The surface this nanobody covers belongs to a helix-turn-helix domain-containing protein from Bacteroidota. It spans helices and adjoining loops, mixing aliphatic, aromatic and polar side chains. Every structure and every verdict on binding here comes from computation rather than experiment.

Target sequence: MKSDRVCIFPKDVQRITGRSERYGRLLLHQIRKHFDKEPHHFITPEEFAEYTGLNIETVKEFLID

Starting nanobody: QVQLVESGGGLVQAGDSLRLSCAASGRTDSINSMGWFRQAPGKERERVASIHVILDSTDYADSVKGRFTISRDNAKRTLYLQMNTLKPEDTAVYYCAARDASKRIYWGQGTQVTVSS

Computed backbone of the complex, before any changes:
């Protein structure tokens, strides 16, 4: 119902990690491979948190529009 | 699949410094956390320090804050623990640990640190 972010993009990873947007693309690629996803599939905050070992609430704090 | 080998332990005097190393090999690409644990005789294994491989954020047990520093060299796949101002109560077997994205935990064999007064 509310407009919550459902996907993690490279700029979100940059915001979360303090690293480059290029690093964000690399990390999302690795996450897709981990979950056996196709290259065009989006990565959810939950998947990102699971792969990275971060708390899901911490991940969501960095998701802004 | 991941092997961890510690080194750098030994016998030292109170107030001395030691640097522990942990060489990681194998399938390390999904490791998201590494750390040092220790176990003194008759006690439970306890976390000493940890580092998040992606964020590089660190966390320390209260008993070692300000004295111990965890760091890593990503190019060499090596984790370090710099231990300064050592005390007899730091005497323990120190273990390197790593956690992967599947929540598996890998342990090294341990290295003995003994601090005499």
């Amino acid at each position: 119902m509310k407009s919550d972010r459902v996907c993690i993009f490279p700029k979100d990873v940059q915001r979360i990690t303090g690293r480059s947007e290029r690093y964000g693309r690399l990390l999302l690629h690795q996450i897709r491979k981990h979950f056996d996803k196709e290259p065009h599939h989006f990565i959810t905050p939950e998947e990102f948190a699971e792969y990275t070992g971060l708390n899901i609430e911490t991940v969501k704090e960095f998701l802004i529009d | 699949q991941v092997q961890l080998v510690e080194s750098g332990g030994g016998l030292v005097q109170a107030g001395d410094s030691l640097r522990l190393s942990c060489a990681a090999s194998g399938r390390t690409d999904s490791i998201n956390s590494m750390g040092w644990f220790r176990q003194a005789p008759g006690k439970e294994r306890e976390r000493v320090a940890s580092i998040h491989v992606i964020l590089d954020s660190t966390d320390y047990a209260d008993s070692v804050k300000g004295r111990f520093t965890i760091s890593r060299d990503n190019a060499k796949r090596t984790l370090y623990l710099q231990m300064n101002t050592l005390k007899p109560e730091d005497t323990a077997v120190y273990y390197c640990a790593a956690r992967d994205a599947s929540k598996r935990i890998y342990w090294g064999q341990g290295t003995q640190v003994t601090v005499s007064s």

Numbering runs sequentially along each chain, with no antibody scheme. Substitutions are always in the binder, and each design is made from, and compared with, the best so far, called the incumbent.

Problem: Does H52N/A101G gain or lose predicted affinity compared with the starting nanobody?

Solution: It loses predicted affinity. The substitutions shrink one side chain in CDR2 and remove another in CDR3. Neither this design nor the start can be placed reliably on the target, so contacts offer no explanation.

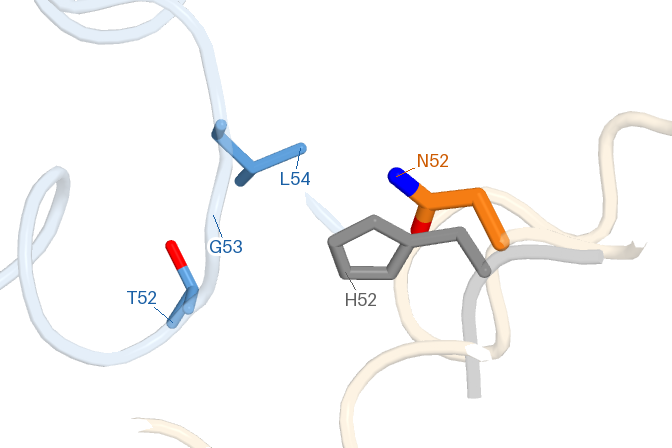
H52N near target Thr52, Gly53 and Leu54, with the old side chain gray, the new one orange and target residues blue. These views use one predicted model apiece and draw its polar contacts as dashes; the description keeps to bonds found in a majority of the models.

Problem: In which direction does I54Y push predicted binding?

Solution: Upward. A credible pose appears, with the new CDR2 tyrosine resting against target Tyr23, Leu27 and Thr52. Its broad ring probably covers this largely nonpolar patch better than isoleucine can. This design becomes the incumbent.

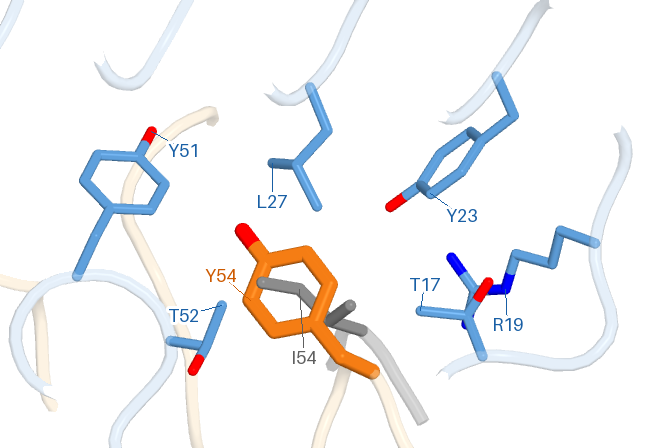
I54Y among target Tyr23, Leu27 and Thr52.

Problem: Rate H52N/L55I for predicted binding: helps, hurts, or neutral?

Solution: It helps greatly. Like the histidine before it, binder Asn52 hydrogen-bonds to the backbone of target Thr52 and lies against target Leu54. Binder Ile55 keeps leucine's contacts with target Ile16 and Leu54. Elsewhere, binder Asn32 gains contact with target Gly53, while binder Asp56 loses its salt bridge to target Arg19. A snugger fit is plausible, but neither substitution can be credited alone. Both join Tyr54 in the incumbent.

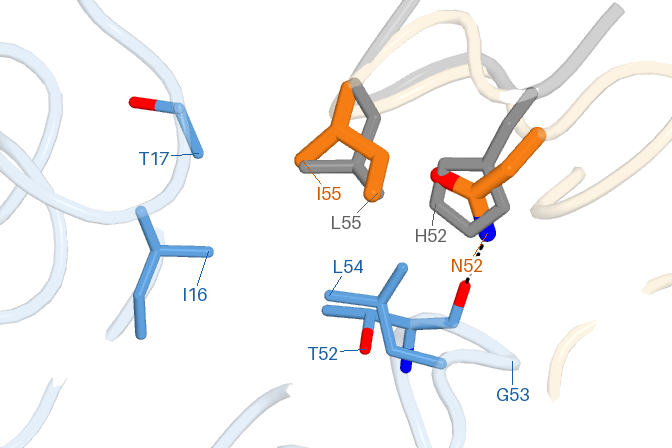
H52N/L55I beside target Ile16, Thr52 and Leu54.

Problem: Say plainly whether D29T/S30Y/N32V/A101Q helps or harms modelled binding.

Solution: It harms it badly, leaving no dependable pose. In the incumbent, all four positions lie by target Tyr51. Binder Asn32, in CDR1, hydrogen-bonds to that residue's backbone and contacts target Thr52 and Gly53. Valine's side chain cannot form such a bond, which may matter, though the other substitutions could contribute.

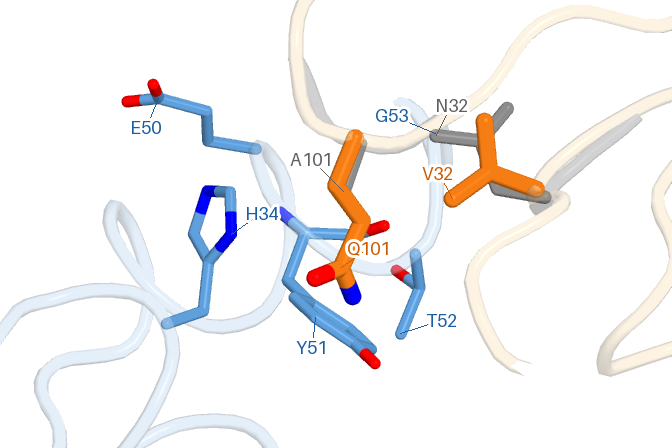
N32V and A101Q, overlaid on the incumbent's pose, near target His34, Tyr51 and Thr52.

Problem: Where does N52D/A101M land relative to the incumbent in predicted affinity?

Solution: Far below it, with its placement uncertain. Aspartate lacks the amide donor that binder Asn52 can offer the target backbone, and methionine is much longer than the alanine against target Tyr51. Either could be responsible.

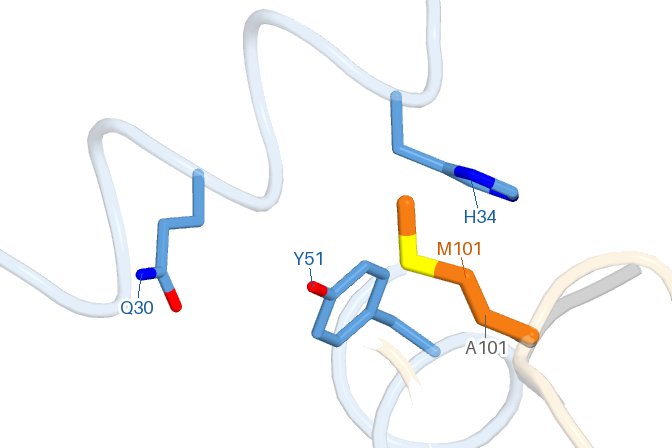
A101M, overlaid on the incumbent's pose, near target Gln30, His34 and Tyr51.

Problem: Would A101V be preferred over the incumbent for engaging the target?

Solution: No, the incumbent is predicted to bind better. Valine keeps the contact with target Tyr51 and adds target His34, but binder Asn32 loses touch with target Gly53. The branched side chain may nudge the neighboring loop out of place.

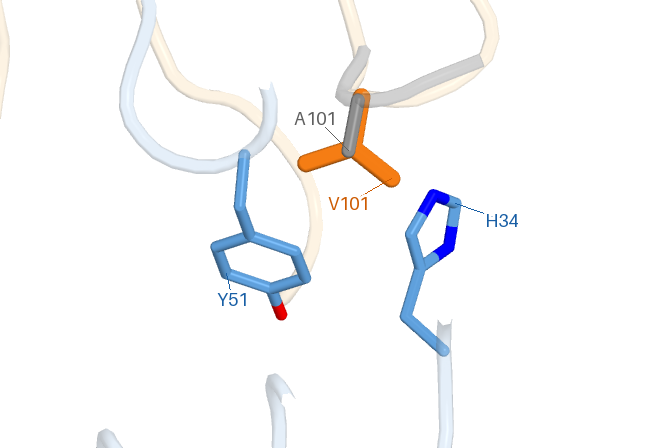
A101V beside target His34 and Tyr51.

Problem: Does I55Y gain or lose predicted affinity?

Solution: It loses a great deal, and the model no longer settles on a pose. Binder Ile55 nestles against target Ile16 and Leu54, an aliphatic site that seems too tight for a large ring tipped with a hydroxyl.

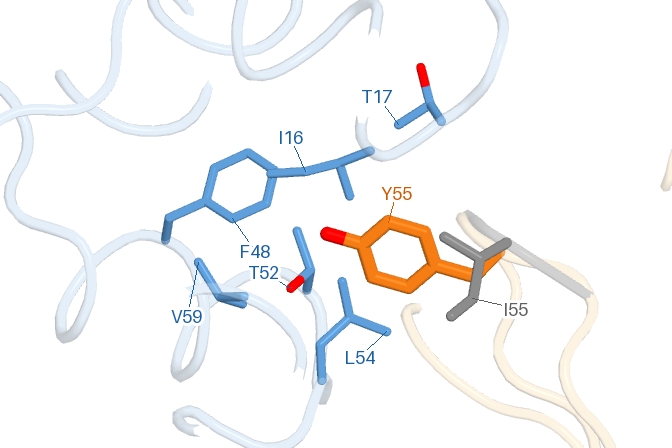
I55Y, overlaid on the incumbent's pose, among target Ile16, Phe48 and Leu54.

Problem: Which way does N52H/Y54I move predicted binding?

Solution: Sharply downward. Both positions revert to their starting residues. Binder His52 retains asparagine's contacts, while binder Ile54 keeps target Thr52, trades Leu27 for Thr17, and makes a backbone hydrogen bond to Arg19. Binder Asn32 also leaves target Gly53, and binder Ile55 leaves target Ile16. Evidently Ile55 cannot sustain the earlier gains by itself.

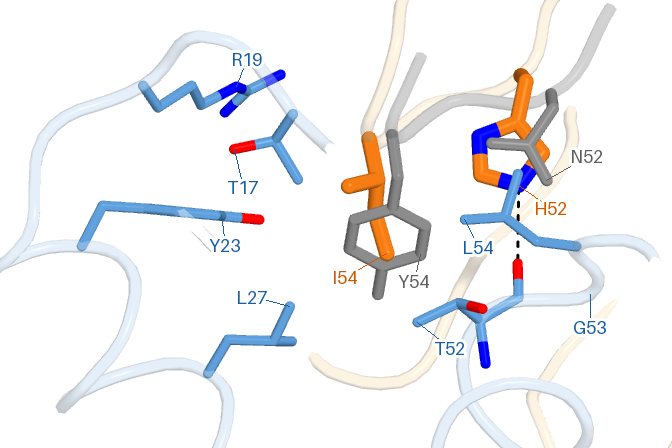
N52H/Y54I near target Thr17, Arg19, Leu27 and Thr52.

Problem: Is D29G/S102V predicted to help, hurt, or be neutral?

Solution: It hurts. Binder position 29 grazes target Tyr51 before and after, with glycine also brushing target Gln30. Binder position 102 only skims target His34 either way. These faint contacts do not explain the decline.

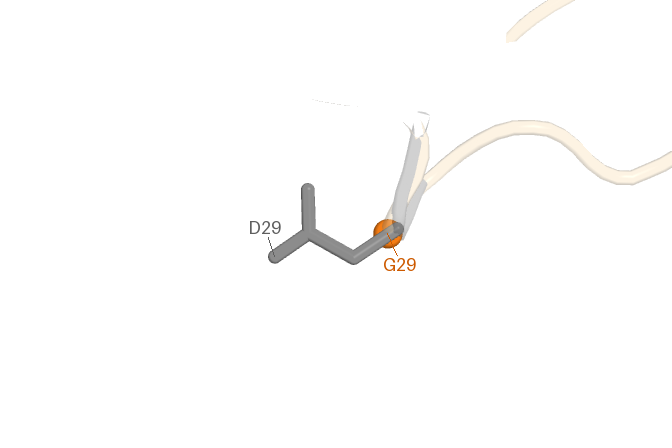
D29G, with no target residue close enough to draw.

Problem: Plainly put, does D29Y help or harm predicted binding?

Solution: It harms it severely, and no reliable pose remains. Binder Asp29 has only a glancing contact with target Tyr51, so lost contacts say little. A bulky ring may disturb the shape of CDR1.

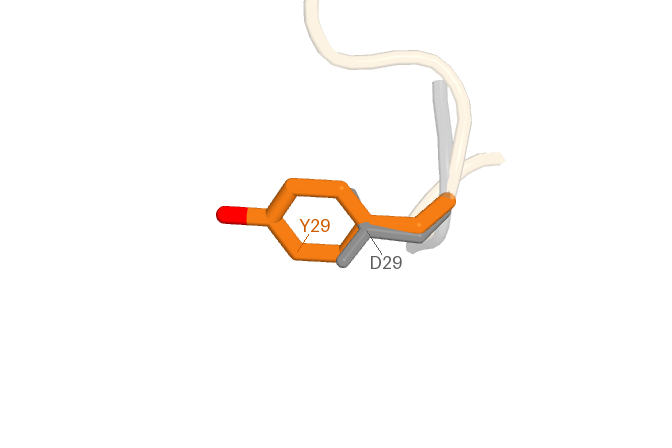
D29Y, overlaid on the incumbent's pose, with no target residue within drawing range.

Problem: Where does Y54L fall against the incumbent in modelled affinity?

Solution: Far below it. The leucine still meets target Thr52 and gains a backbone hydrogen bond to target Arg19, but it does not reach target Leu27. This echoes isoleucine at the same position and suggests that hydrophobicity is insufficient without the ring's reach.

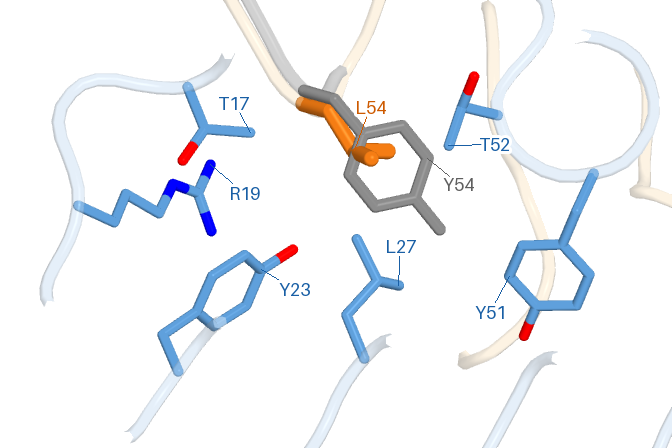
Y54L near target Arg19, Leu27 and Thr52.

Problem: Would Y54R be favored over the incumbent?

Solution: No, the incumbent is expected to bind far better, and this design has no trustworthy pose. Arginine has length, but it brings a positive charge to the patch at target Leu27 and Thr52, close to target Arg19. It is probably a poor stand-in for an aromatic face.

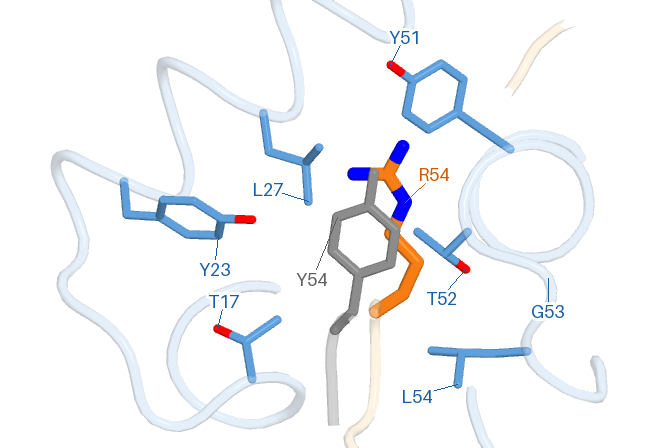
Y54R, overlaid on the incumbent's pose, among target Tyr23, Leu27 and Thr52.

Problem: Does D29E/S30G/S33T/R99K gain or lose computed affinity?

Solution: It gains computed affinity. Binder positions 29 and 30 previously just skim target Tyr51. Now the longer Glu29 rests on target Gln30, and Gly30 makes a backbone hydrogen bond to target Tyr51, perhaps because glycine lets CDR1 bend closer. Binder positions 33 and 99 make no lasting target contact before or after. Credit cannot be divided, and all four substitutions enter the incumbent.

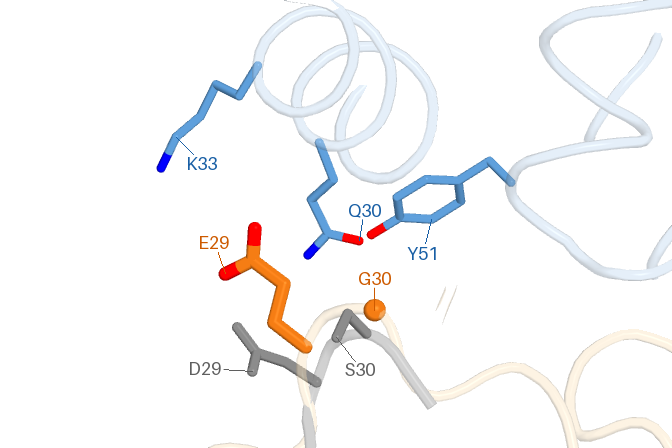
D29E and S30G near target Gln30, Lys33 and Tyr51.

Problem: In which direction does N52F shift predicted binding?

Solution: Steeply downward. Phenylalanine gives up the hydrogen bond to the target Thr52 backbone and the contact with target Leu54, merely brushing target Gly53. Binder Tyr54 picks up target Tyr51 and binder Asp56 regains its salt bridge to target Arg19, yet these apparently cannot replace a compact polar anchor.

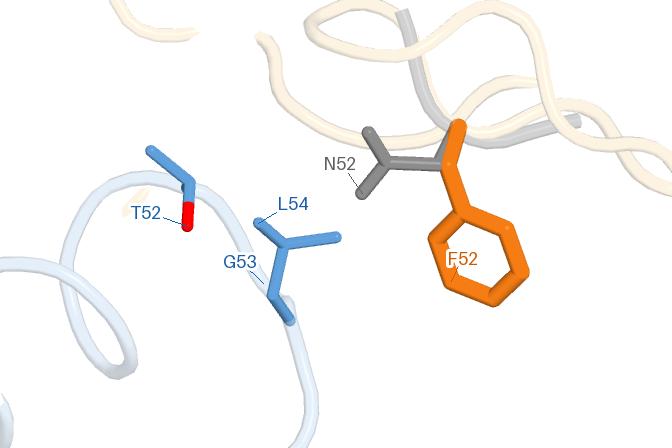
N52F beside target Thr52, Gly53 and Leu54.

Problem: Rate the predicted effect of G30Q/N52R/Y54S/I55V: helpful, harmful, or neutral?

Solution: Very harmful, with no convincing placement. The design alters the binder glycine that bonds to target Tyr51, puts a long cation at the Asn52 anchor, and shrinks both side chains facing target Leu27 and Ile16. No single cause can be picked out.

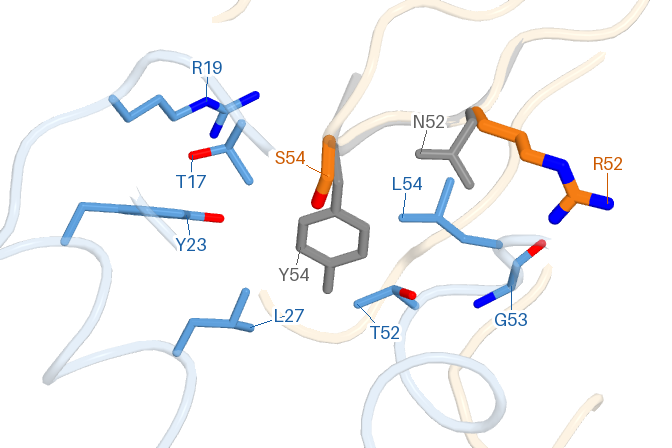
N52R and Y54S, overlaid on the incumbent's pose, near target Arg19, Leu27, Thr52 and Leu54.

Problem: Tell me whether Y54P/S102G helps or harms binding in the model.

Solution: It harms it greatly. Proline keeps target Thr52 but misses target Leu27, and binder Gly30 loses its hydrogen bond to target Tyr51. Binder position 102 still only grazes target His34. Losing the ring is the likelier cause, given the single substitutions at position 54.

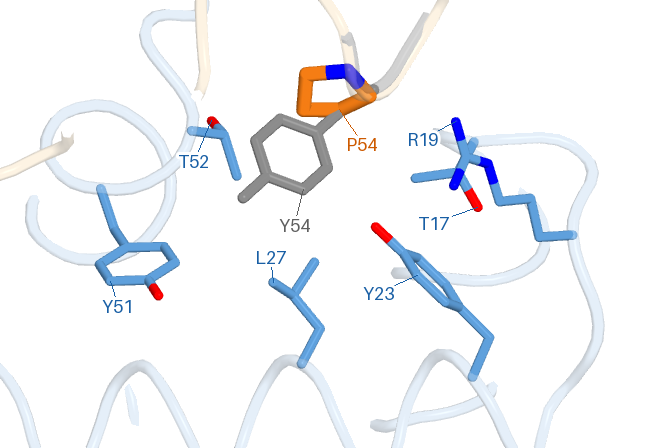
Y54P near target Tyr23, Leu27 and Thr52.

Problem: Where does N32Q/N52Y land in predicted affinity?

Solution: Far below the incumbent. Binder Gln32 preserves asparagine's contacts and adds a hydrogen bond to the backbone of target Glu50. Binder Tyr52, however, loses target Thr52 and Leu54 and just skims Gly53. The resemblance to N52F points toward position 52, though glutamine's own effect is unknown.

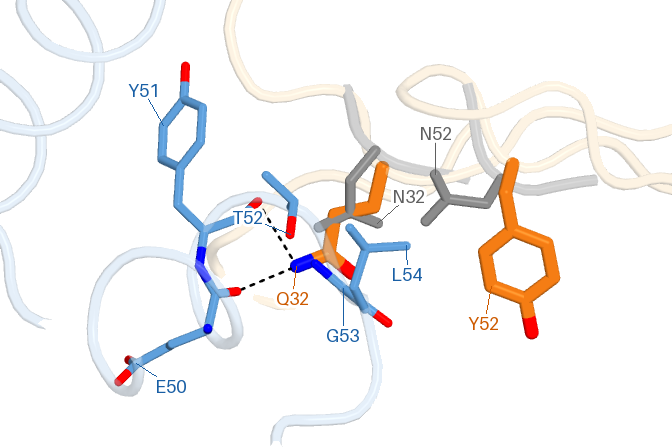
N32Q/N52Y along target Glu50, Tyr51, Thr52, Gly53 and Leu54.

Problem: Would E29G/A101V be chosen over the incumbent for engaging the target?

Solution: No, the incumbent has the better predicted binding. Binder Gly29 lets go of target Gln30, and binder Gly30 loses its bond to target Tyr51. Valine again touches target His34 as well as Tyr51, and again the added contact accompanies a weaker CDR1 interface.

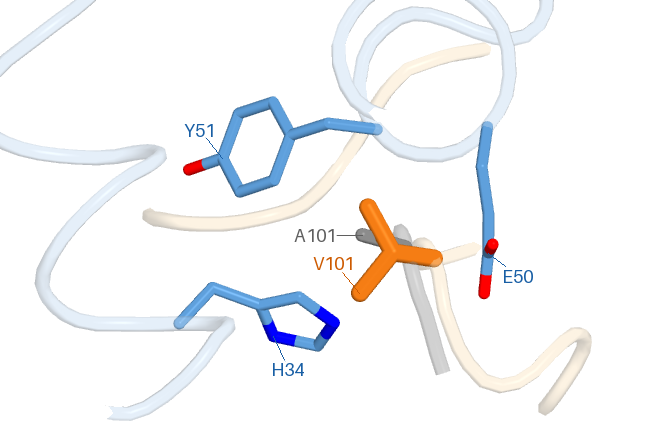
A101V near target His34, Glu50 and Tyr51.

Problem: Does N52G/Y54D/I55V/S102P gain or lose predicted affinity?

Solution: It loses heavily, and its pose is unresolved. The binder sheds the amide that bonds to target Thr52, swaps the ring on target Leu27 for a charge, and shortens the side chain against target Ile16. Proline may also constrain CDR3. Any of these could contribute.

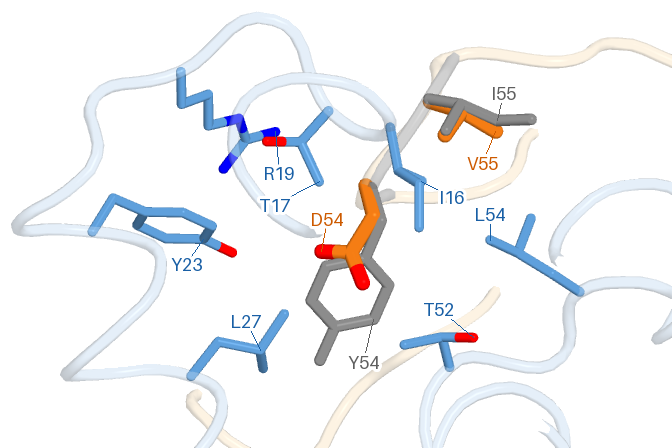
Y54D and I55V, overlaid on the incumbent's pose, near target Ile16, Leu27, Thr52 and Leu54.

The best design overall carries D29E/S30G/S33T/H52N/I54Y/L55I/R99K. It is predicted to bind far better than the start, with moderate confidence in its interface.

Final nanobody: QVQLVESGGGLVQAGDSLRLSCAASGRTEGINTMGWFRQAPGKERERVASINVYIDSTDYADSVKGRFTISRDNAKRTLYLQMNTLKPEDTAVYYCAAKDASKRIYWGQGTQVTVSS

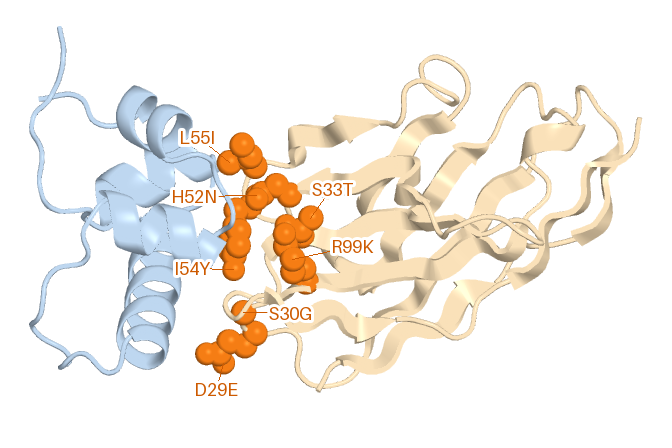
The final complex, with the target pale blue, the binder pale orange and side chains that differ from the start as orange spheres.

The predictions favor a binder that hydrogen-bonds to the target backbone at Tyr51 and Thr52 while covering the nonpolar patches nearby. In CDR2, that means a compact amide at position 52, tyrosine at 54 reaching target Leu27, and an aliphatic side chain such as isoleucine at 55 against target Ile16 and Leu54. The backbone of binder Val53 adds a hydrogen bond to target Arg19, although framework Arg72 sits near that same positive charge, a possible liability.

In CDR1, the favored arrangement has Asn32 and Gly30 bonding to target Tyr51 and Glu29 resting on target Gln30, though their separate contributions are untested. In CDR3, a small alanine at 101 suits target Tyr51.

The predictions argue against phenylalanine or tyrosine at binder position 52, tyrosine at 29 or 55, aliphatic or charged replacements for Tyr54, and added bulk at 101. An extra contact or salt bridge seems worth little when these anchoring contacts are lost.